Nanobody substitutions against L-dopachrome isomerase

The target is L-dopachrome isomerase from a Verrucomicrobiota bacterium: MPYLLIRTNRQISEAEQSSLLAEASQIVATSLAKPEKYVMVGYEPTSALVFDSKPDPAVFLDLRSIGIPEPARKTIAGALAKCMVERLDVSADRVYLVMTDVPAKHWGQGETTFG

The starting nanobody and first template, numbered sequentially along its chain: EVQLVESGGGLVRAGGSLRLSCAASLRISPNYRATMGWFRQDPGKEREFVAAILLYYGITSYPDSVKGRFTISKDNARNAVYLQMNNLKPEDTAVYYCAVELKDLGRYEDKYYWGQGTQVTVSS

Computed backbone of the complex, before any changes:
């Protein structure tokens, strides 16, 4: 169950959001070898985001998943950064990703957990 | 639209290797991202996923049954992919199909294209 949250101070149109989300979803699904039907991706623009004491374009990516294999981590980070640079027109050195490998029992759905 | 041509199948002894090729005649708009891959099918069964590569990013995916033995790679100049199959086992015997998934990123619309298949036979 992957979840990717894209937080950024870049505002983009609804059509651009759709392209961003679909591409990010495809990257996450393929990189983790998971069915895309289990991938959730969110775009959350913010009016205020500062990195290096500057309000210039930046992106913070929060990826959580039941299983993020060690060999996949560099691949995911590289592909998502490239996607952000191209879709959000941000500098690569202002894109950051946090990855959290979540135990199945810590992932809830409805009245139960996956563990 | 998209035409897929497979080659490289054949007969090989257990423990051997084969390399499959798939060339695609792709006309991809900027809003499409293509995933190319391989599926295989035994007679009377459903097709089984074998390998995929997300062409733009070079990201690969494999099921546990072939991980470490099979490798998918791409040729950017030719819109082609290869499946290197090592340490082949009799259970790898199947018809192998090349496939392309075109995802229209602007409309959440998927299109799938299949090749005609190539036979791989692994003898004991």
């Amino acid at each position: 169950m992957p979840y990717l949250l894209i937080r950024t101070n870049r505002q983009i149109s609804e059509a651009e959001q759709s392209s961003l989300l679909a591409e990010a979803s495809q990257i996450v699904a393929t990189s983790l070898a998971k069915p895309e039907k289990y991938v959730m991706v969110g775009y959350e623009p913010t009016s205020a985001l500062v990195f290096d004491s500057k309000p210039d374009p930046a992106v913070f990516l929060d990826l959580r998943s039941i299983g993020i294999p060690e060999p996949a981590r560099k691949t995911i980070a590289g592909a998502l950064a490239k996607c952000m640079v191209e879709r959000l027109d941000v500098s690569a050195d202002r894109v950051y990703l946090v990855m959290t490998d979540v135990p199945a029992k810590h992932w809830g759905q409805g009245e139960t957990t996956f563990g | 639209e998209v035409q897929l041509v497979e080659s490289g199948g054949g007969l090989v002894r257990a423990g051997g290797s084969l390399r499959l090729s798939c060339a695609a005649s792709l006309r991809i708009s900027p809003n499409y991202r293509a995933t190319m891959g391989w599926f295989r099918q035994d007679p009377g069964k459903e097709r089984e996923f074998v390998a995929a590569i997300l062409l733009y990013y070079g990201i690969t995916s494999y099921p546990d049954s072939v991980k470490g033995r099979f490798t998918i790679s791409k040729d950017n100049a030719r819109n082609a992919v290869y499946l290197q199959m090592n340490n082949l086992k009799p259970e790898d015997t199947a018809v192998y199909y090349c496939a392309v998934e075109l995802k229209d990123l602007g409309r959440y619309e998927d299109k799938y294209y299949w090749g005609q298949g190539t036979q791989v036979t692994v003898s004991s």

All structures and binding outcomes here are computed, and none has been measured.

If R33L, T35D and L54F go ahead, the template is predicted to remain by far the better binder. Its Arg33 forms a salt bridge with target Glu23, its Thr35 hydrogen-bonds to target Gln26, and its Leu54 rests against target Gln26, Ile27 and Thr30. The variant cannot be placed reliably, so lost polar pairing and added bulk are both possible causes.

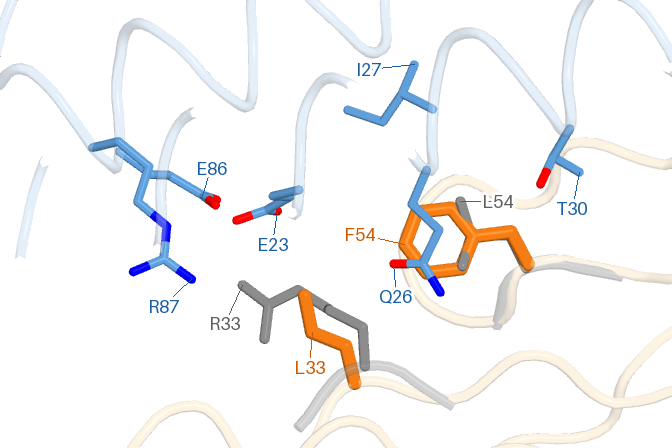
R33L and L54F on the template's pose, with old side chains gray, new ones orange and target residues, including Glu23, Gln26 and Ile27, blue. Only one of the repeated predictions is pictured each time, with dashes for its possible hydrogen bonds; a bond that most other predictions lack is treated as absent in the text.

Under Y56K and Y57K, the modelled interface becomes far weaker. In the template's CDR2, Tyr56 lies against target Lys82 and hydrogen-bonds to Glu86, while Tyr57 hydrogen-bonds to target Glu23 and covers Ile27, Ala79 and Lys82. No dependable pose emerges, but flexible, charged lysines are probably poor replacements for rings on this partly nonpolar surface.

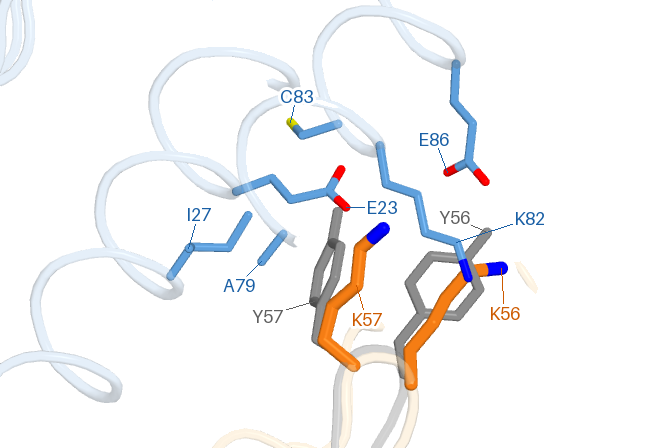
Y56K and Y57K on the template's pose, near target Glu23, Ile27, Lys82 and Glu86.

Against the target, the variant with S29D and Y56K is predicted to perform worse than the template. Binder Ser29 has no stable contact to lose, which points toward the loss of the Tyr56 ring from target Lys82 and Glu86. The variant's placement is uncertain, however, and the new aspartate could also contribute.

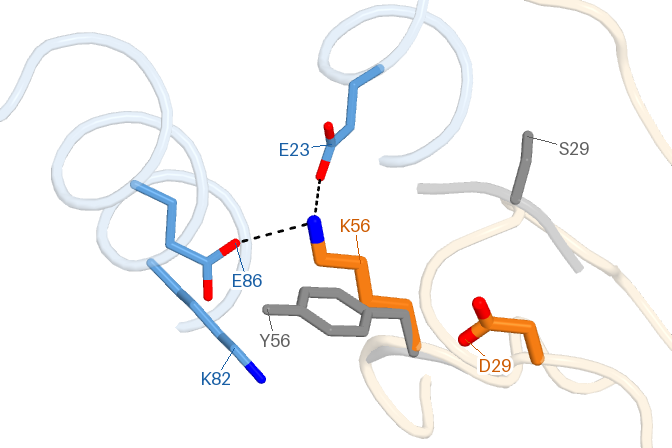
Y56K and S29D, shown with target Glu23, Lys82 and Glu86.

Evaluated together, Y56L and I59V greatly hurt predicted binding. Leucine cannot reproduce the tyrosine's hydrogen bond to target Glu86, and valine shortens a side chain that meets target Thr30, Ser31 and Thr75. With no trustworthy pose, this variant does not separate the two effects.

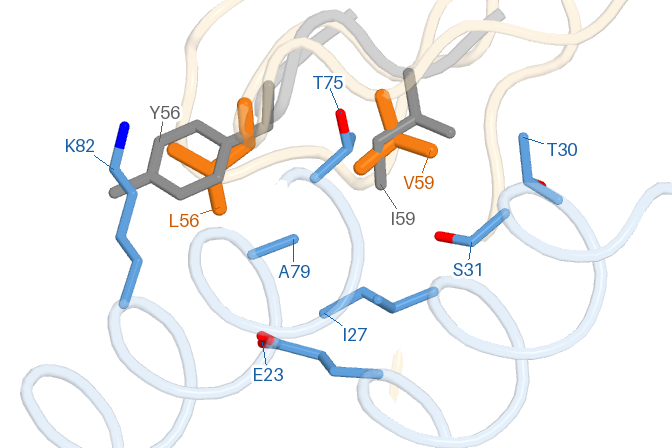
I59V and Y56L, shown with target Thr30, Ser31, Thr75 and Lys82.

As a variant of the template, the combination of L54H, Y57P and Y108L is a far weaker binder in the prediction. Its pose is unresolved. Histidine adds polarity where binder Leu54 meets target Ile27, proline removes the Tyr57 ring and may distort CDR2, and leucine cannot keep Tyr108's hydrogen bond to the backbone of target Ser18.

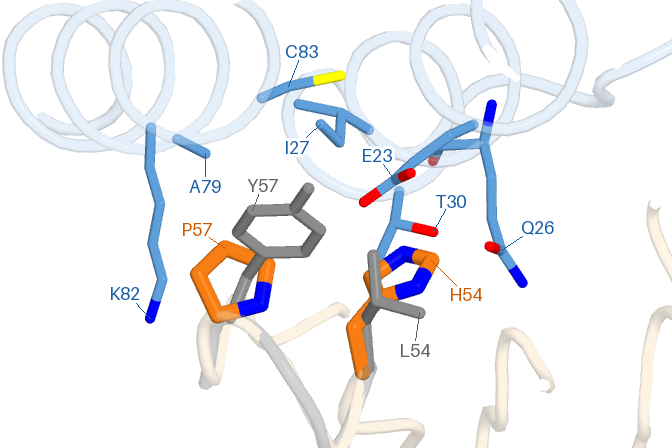
Y57P and L54H on the template's pose, near target Glu23, Gln26, Ile27 and Ala79.

If S61G and K103R go ahead, the template is expected to be outperformed. Binder Lys103 touches target Gln26 and forms a salt bridge with Glu36. Arginine keeps both interactions and also reaches target Ala22, hydrogen-bonding to its backbone, while binder Glu101 gains a hydrogen bond to target Gln26. Binder position 61 only grazes target Thr30 and Ala33, before and after. Arginine's broad guanidinium group, able to serve several partners, is a plausible explanation, though neither substitution is tested alone. Both enter the template.

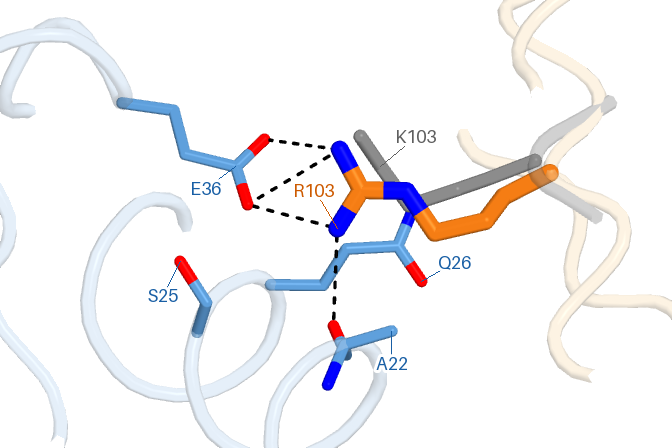
K103R beside target Ala22, Ser25, Gln26 and Glu36.

Under G61S, R103G and Y108W, the predicted interface becomes weaker. Binder Gly103 gives up arginine's hold on target Ala22, Gln26 and Glu36, and Trp108 loses the tyrosine's contact with Ala22. Binder Leu105 also loses its contacts with target Ser19 and Glu23. The gains, including a hydrogen bond from binder Ser61 to the target Thr30 backbone and a salt bridge from binder Arg33 to target Glu86, apparently do not compensate.

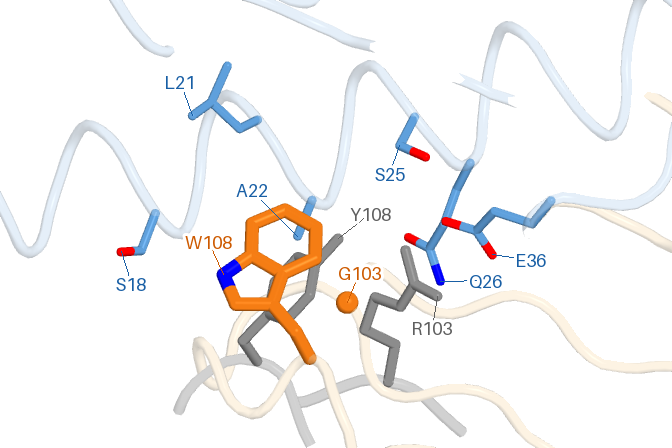
R103G and Y108W, shown with target Ser18, Ala22, Gln26 and Glu36.

Against the target, the I59V variant is predicted to perform better than the template. Valine keeps isoleucine's contacts with target Thr30, Ser31 and Thr75 but leaves Ala79, and binder Tyr57 now reaches target Cys83. The smaller side chain may let that ring settle more closely. This also suggests that Y56L was the liability in their earlier pairing. Val59 joins the template.

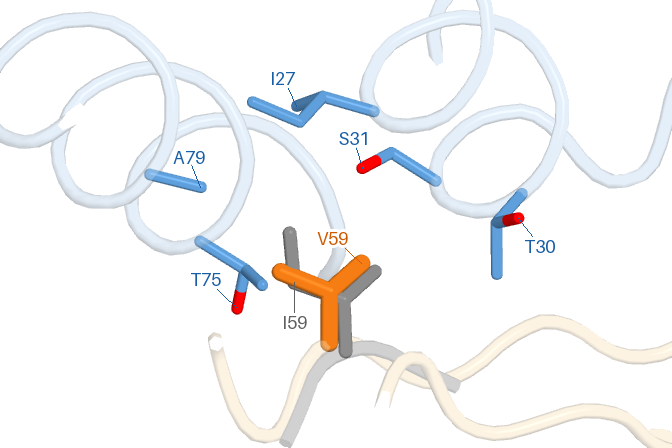
I59V among target Ile27, Thr30, Ser31, Thr75 and Ala79.

Evaluated as a set, R33D, L54M and Y57V severely hurt computed binding, and no reliable pose is found. Aspartate puts a negative charge where binder Arg33 paired with target Glu23. Valine lacks the reach and hydroxyl of binder Tyr57, and methionine changes the shape offered to target Gln26 and Ile27. Any of these could contribute.

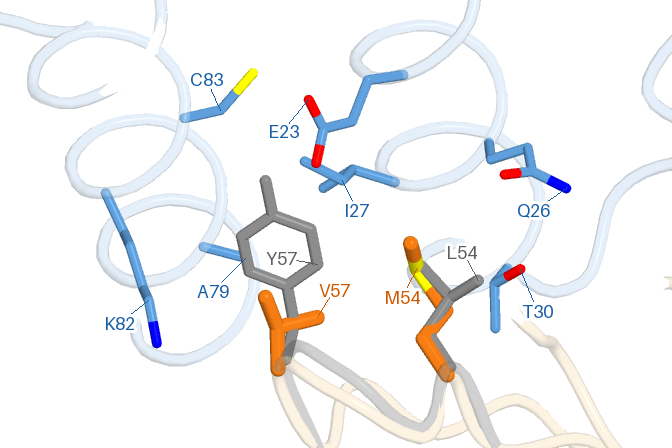
Y57V and L54M on the template's pose, near target Glu23, Gln26, Ile27 and Cys83.

As a variant of the template, Y108Q is predicted to be about equally effective. Binder Tyr108 touches target Ala22, whereas glutamine finds no lasting partner. Binder Leu105 also leaves Ala22, but binder Arg107 settles against target Ser18 and Ala22, and binder Thr35 hydrogen-bonds to target Gln26. The ring seems dispensable, perhaps because these contacts replace it. The template is unchanged.

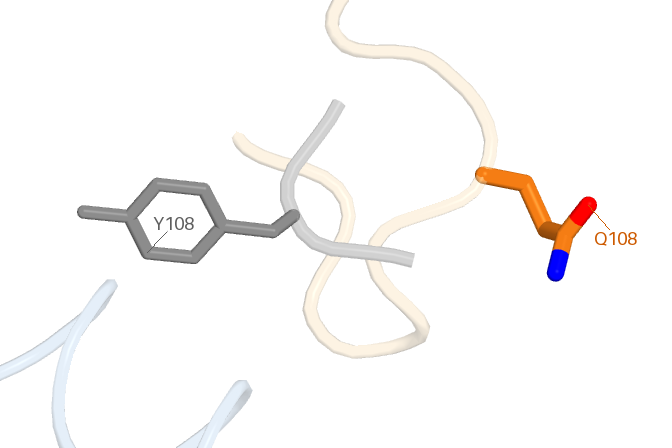
Y108Q with the old binder laid onto the new pose, and no target residue close enough to draw.

If Y56D and E101N go ahead, the template is expected to stay the better binder. Binder Asp56 makes a backbone hydrogen bond with target Lys82, but loses the ring's packing and its bond to target Glu86, which a carboxylate may repel. Binder Asn101 still bonds to target Gln26 and removes a negative charge near Glu36, so position 56 is the likelier source of the loss.

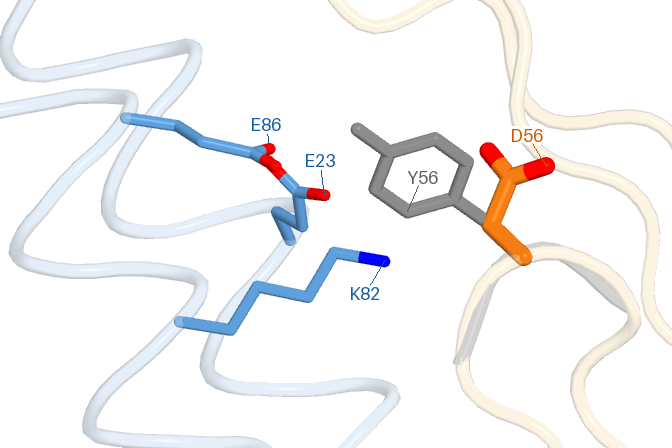
Y56D beside target Glu23, Lys82 and Glu86.

Under R103Y, the computed interface becomes far weaker. Tyrosine still touches target Ala22, but loses the hydrogen bond to its backbone, the contact with Gln26 and the salt bridge with Glu36. Binder Leu105 slips off Ala22 too. This single substitution shows the importance of position 103, where a neutral ring apparently cannot replace arginine's charge and hydrogen-bond donors.

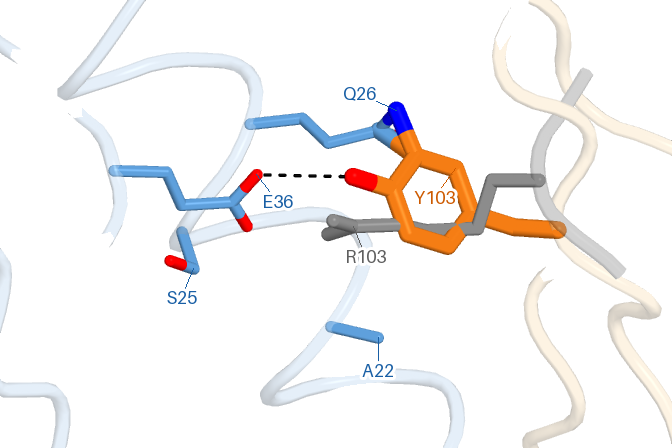
R103Y beside target Ala22, Ser25, Gln26 and Glu36.

Against the target, the variant with A52R, Y57H and R103T is predicted to perform far worse than the template. It has no dependable pose. Binder Ala52 only skims target Thr30, but there may be little room for arginine. Histidine offers less nonpolar surface than tyrosine, and threonine cannot form the salt bridge with target Glu36.

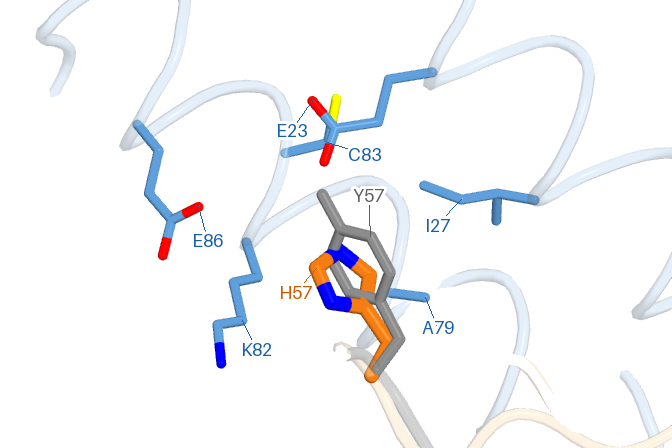
Y57H on the template's pose, near target Glu23, Ile27, Lys82 and Cys83.

Evaluated together, L54Q, Y56S and Y57R badly hurt predicted binding. The three original side chains cover the target from Glu23, Gln26 and Ile27 across to Lys82, Cys83 and Glu86. Making them all polar or charged probably strips CDR2 of much of its hydrophobic packing, although the pose is too uncertain to show this.

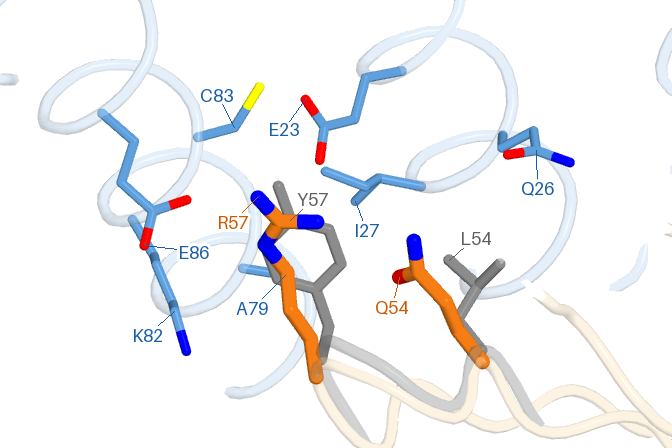
Y57R and L54Q on the template's pose, near target Glu23, Gln26, Ile27 and Lys82.

As a variant of the template, the combination of I28T, G106R and Y108V is predicted to be a stronger binder. The substituted residues' own contacts do not explain this. Binder position 28 remains without a steady partner, 106 still only brushes target Ser19, and 108 loses target Ala22. Elsewhere, binder Arg107 meets target Ser18 and Ala22 as Leu105 leaves the latter, and binder Thr35 bonds to target Gln26, but Y108Q produced the same shifts without a gain. All three substitutions enter the template.

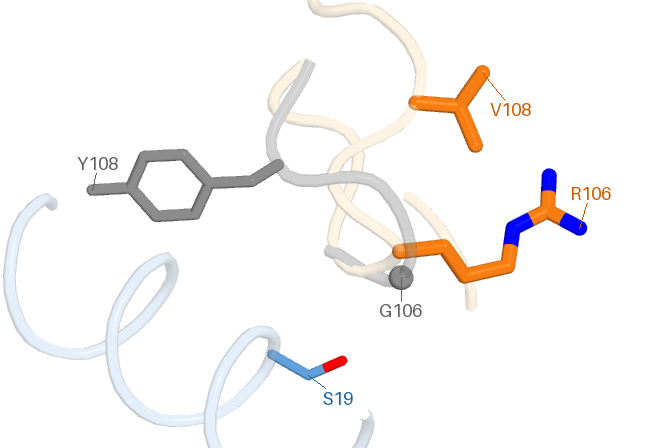
Y108V and G106R with target Ser19, the old binder laid onto the new pose.

If Y57L and T60R go ahead, the template is predicted to remain much the better binder. Binder Leu57 still touches target Ile27 and Lys82, but loses Ala79, Cys83 and the hydrogen bond to Glu23. Its neighbour Tyr56 also comes away from target Lys82. Binder position 60 stays marginal beside target Thr30 and Ser31, suggesting that the main trouble is at 57, where hydrophobicity alone seems insufficient.

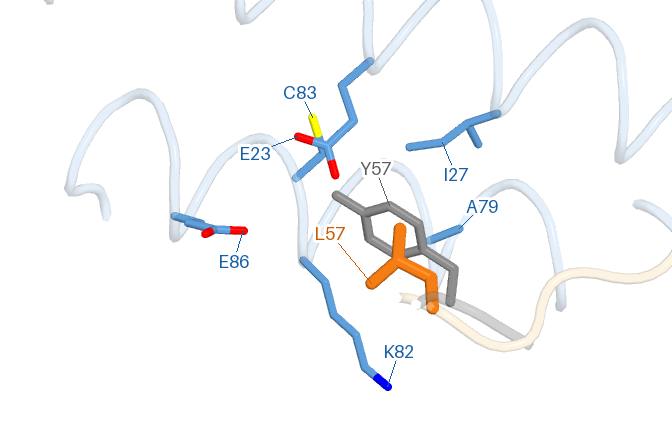
Y57L among target Glu23, Ile27, Ala79, Lys82 and Cys83.

Under T35L and Y57R, the modelled interface becomes far weaker. Binder Arg57 forms salt bridges with target Glu23 and Glu86 and keeps Ile27, Lys82 and Cys83, but loses Ala79. Binder Leu35 trades the hydrogen bond to target Gln26 for contact with Thr30, and binder Tyr56 and Arg107 both lose packing. Salt bridges carry a cost in shedding water, and these apparently fail to offset the losses.

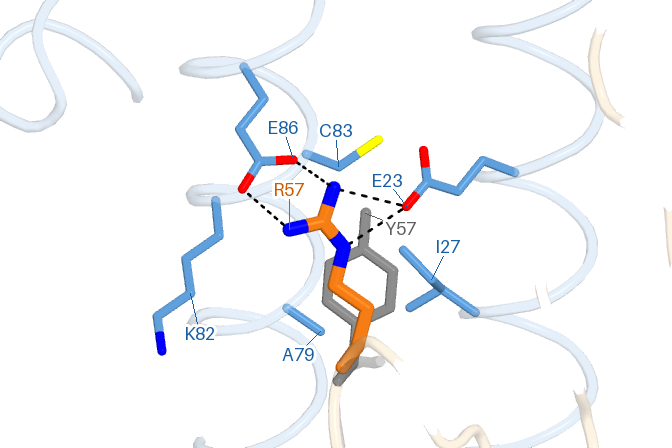
Y57R among target Glu23, Ile27, Lys82, Cys83 and Glu86.

Against the target, the variant with Y56K and T60P is expected to perform worse than the template. Binder Lys56 forms a salt bridge with target Glu86 but gives up the ring's packing against Lys82 and Glu86. Binder Pro60 makes only glancing contact, yet may alter the backbone. Binder Val59 loses target Thr30, binder Arg107 leaves target Ser18 and Ala22, and binder Asp110 approaches the like-charged target Glu36, so the cost may be spread over several positions.

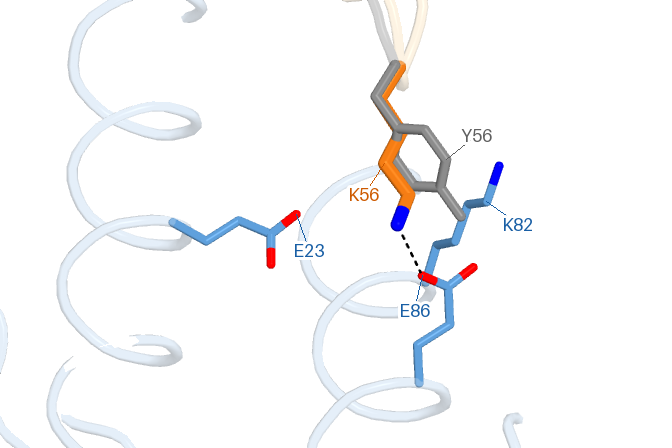
Y56K beside target Glu23, Lys82 and Glu86.

Evaluated as a pair, V59I and G61S hurt predicted binding, and the template stands. Both restore starting residues. Binder Ile59 adds target Ile27, Thr75 and Ala79 to valine's contacts with Thr30 and Ser31, and binder Ser61 sits more firmly against target Thr30. These extra contacts do not explain the decline, but the result agrees with the earlier advantage of I59V alone.

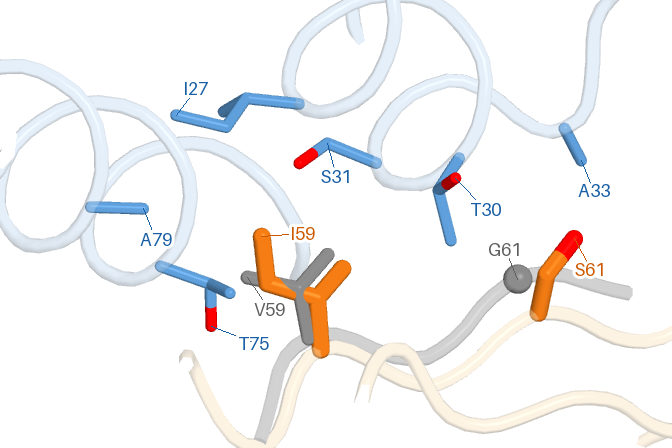
V59I and G61S, shown with target Ile27, Thr30, Ser31, Thr75 and Ala79.

The best design overall carries I28T, I59V, S61G, K103R, G106R and Y108V. Its interface is modelled with confidence, and it is predicted to bind far better than the starting nanobody.

Its sequence is: EVQLVESGGGLVRAGGSLRLSCAASLRTSPNYRATMGWFRQDPGKEREFVAAILLYYGVTGYPDSVKGRFTISKDNARNAVYLQMNNLKPEDTAVYYCAVELRDLRRVEDKYYWGQGTQVTVSS

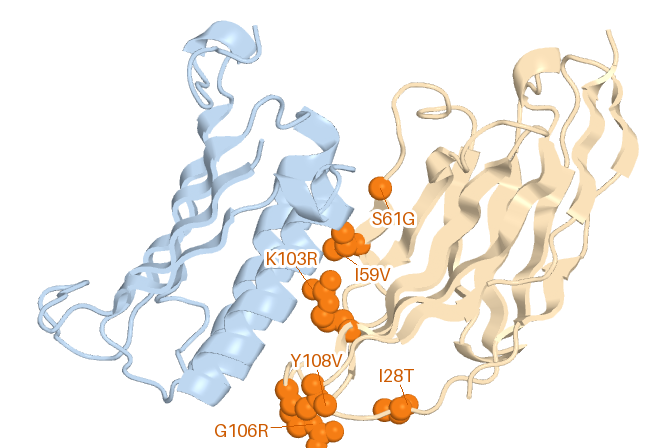
The final complex, with the target pale blue, the binder pale orange and the side chains that differ from the start as orange spheres.

The predictions favor a binder that lays two CDR2 tyrosines across the target's helices. Binder Tyr57 combines a hydrogen bond to target Glu23 with packing against Ile27, Ala79, Lys82 and Cys83, while binder Tyr56 covers target Lys82 and bonds to Glu86. Every variant replacing either ring fares worse, though each carries other substitutions too. Nearby, the predictions prefer valine to isoleucine at binder position 59, against target Thr30 and Ser31. In CDR3 they favor a long, positive hydrogen-bond donor at 103, where arginine links target Glu36 to the Ala22 backbone.

Less directly, they support keeping binder Arg33 opposite target Glu23, the small polar Thr35 beside target Gln26, and the aliphatic Leu54 against target Gln26 and Ile27. Binder Leu105 and Arg107 cover the target's Ser18 to Glu23 stretch but remain untested. Binder position 108 needs no ring, and Thr28, Gly61 and Arg106 are supported only as parts of combinations. The predictions argue against trading the CDR2 tyrosines for charged or aliphatic side chains, even where a salt bridge results, against removing the positive charge at 103, and against enlarging position 59 simply to add contact.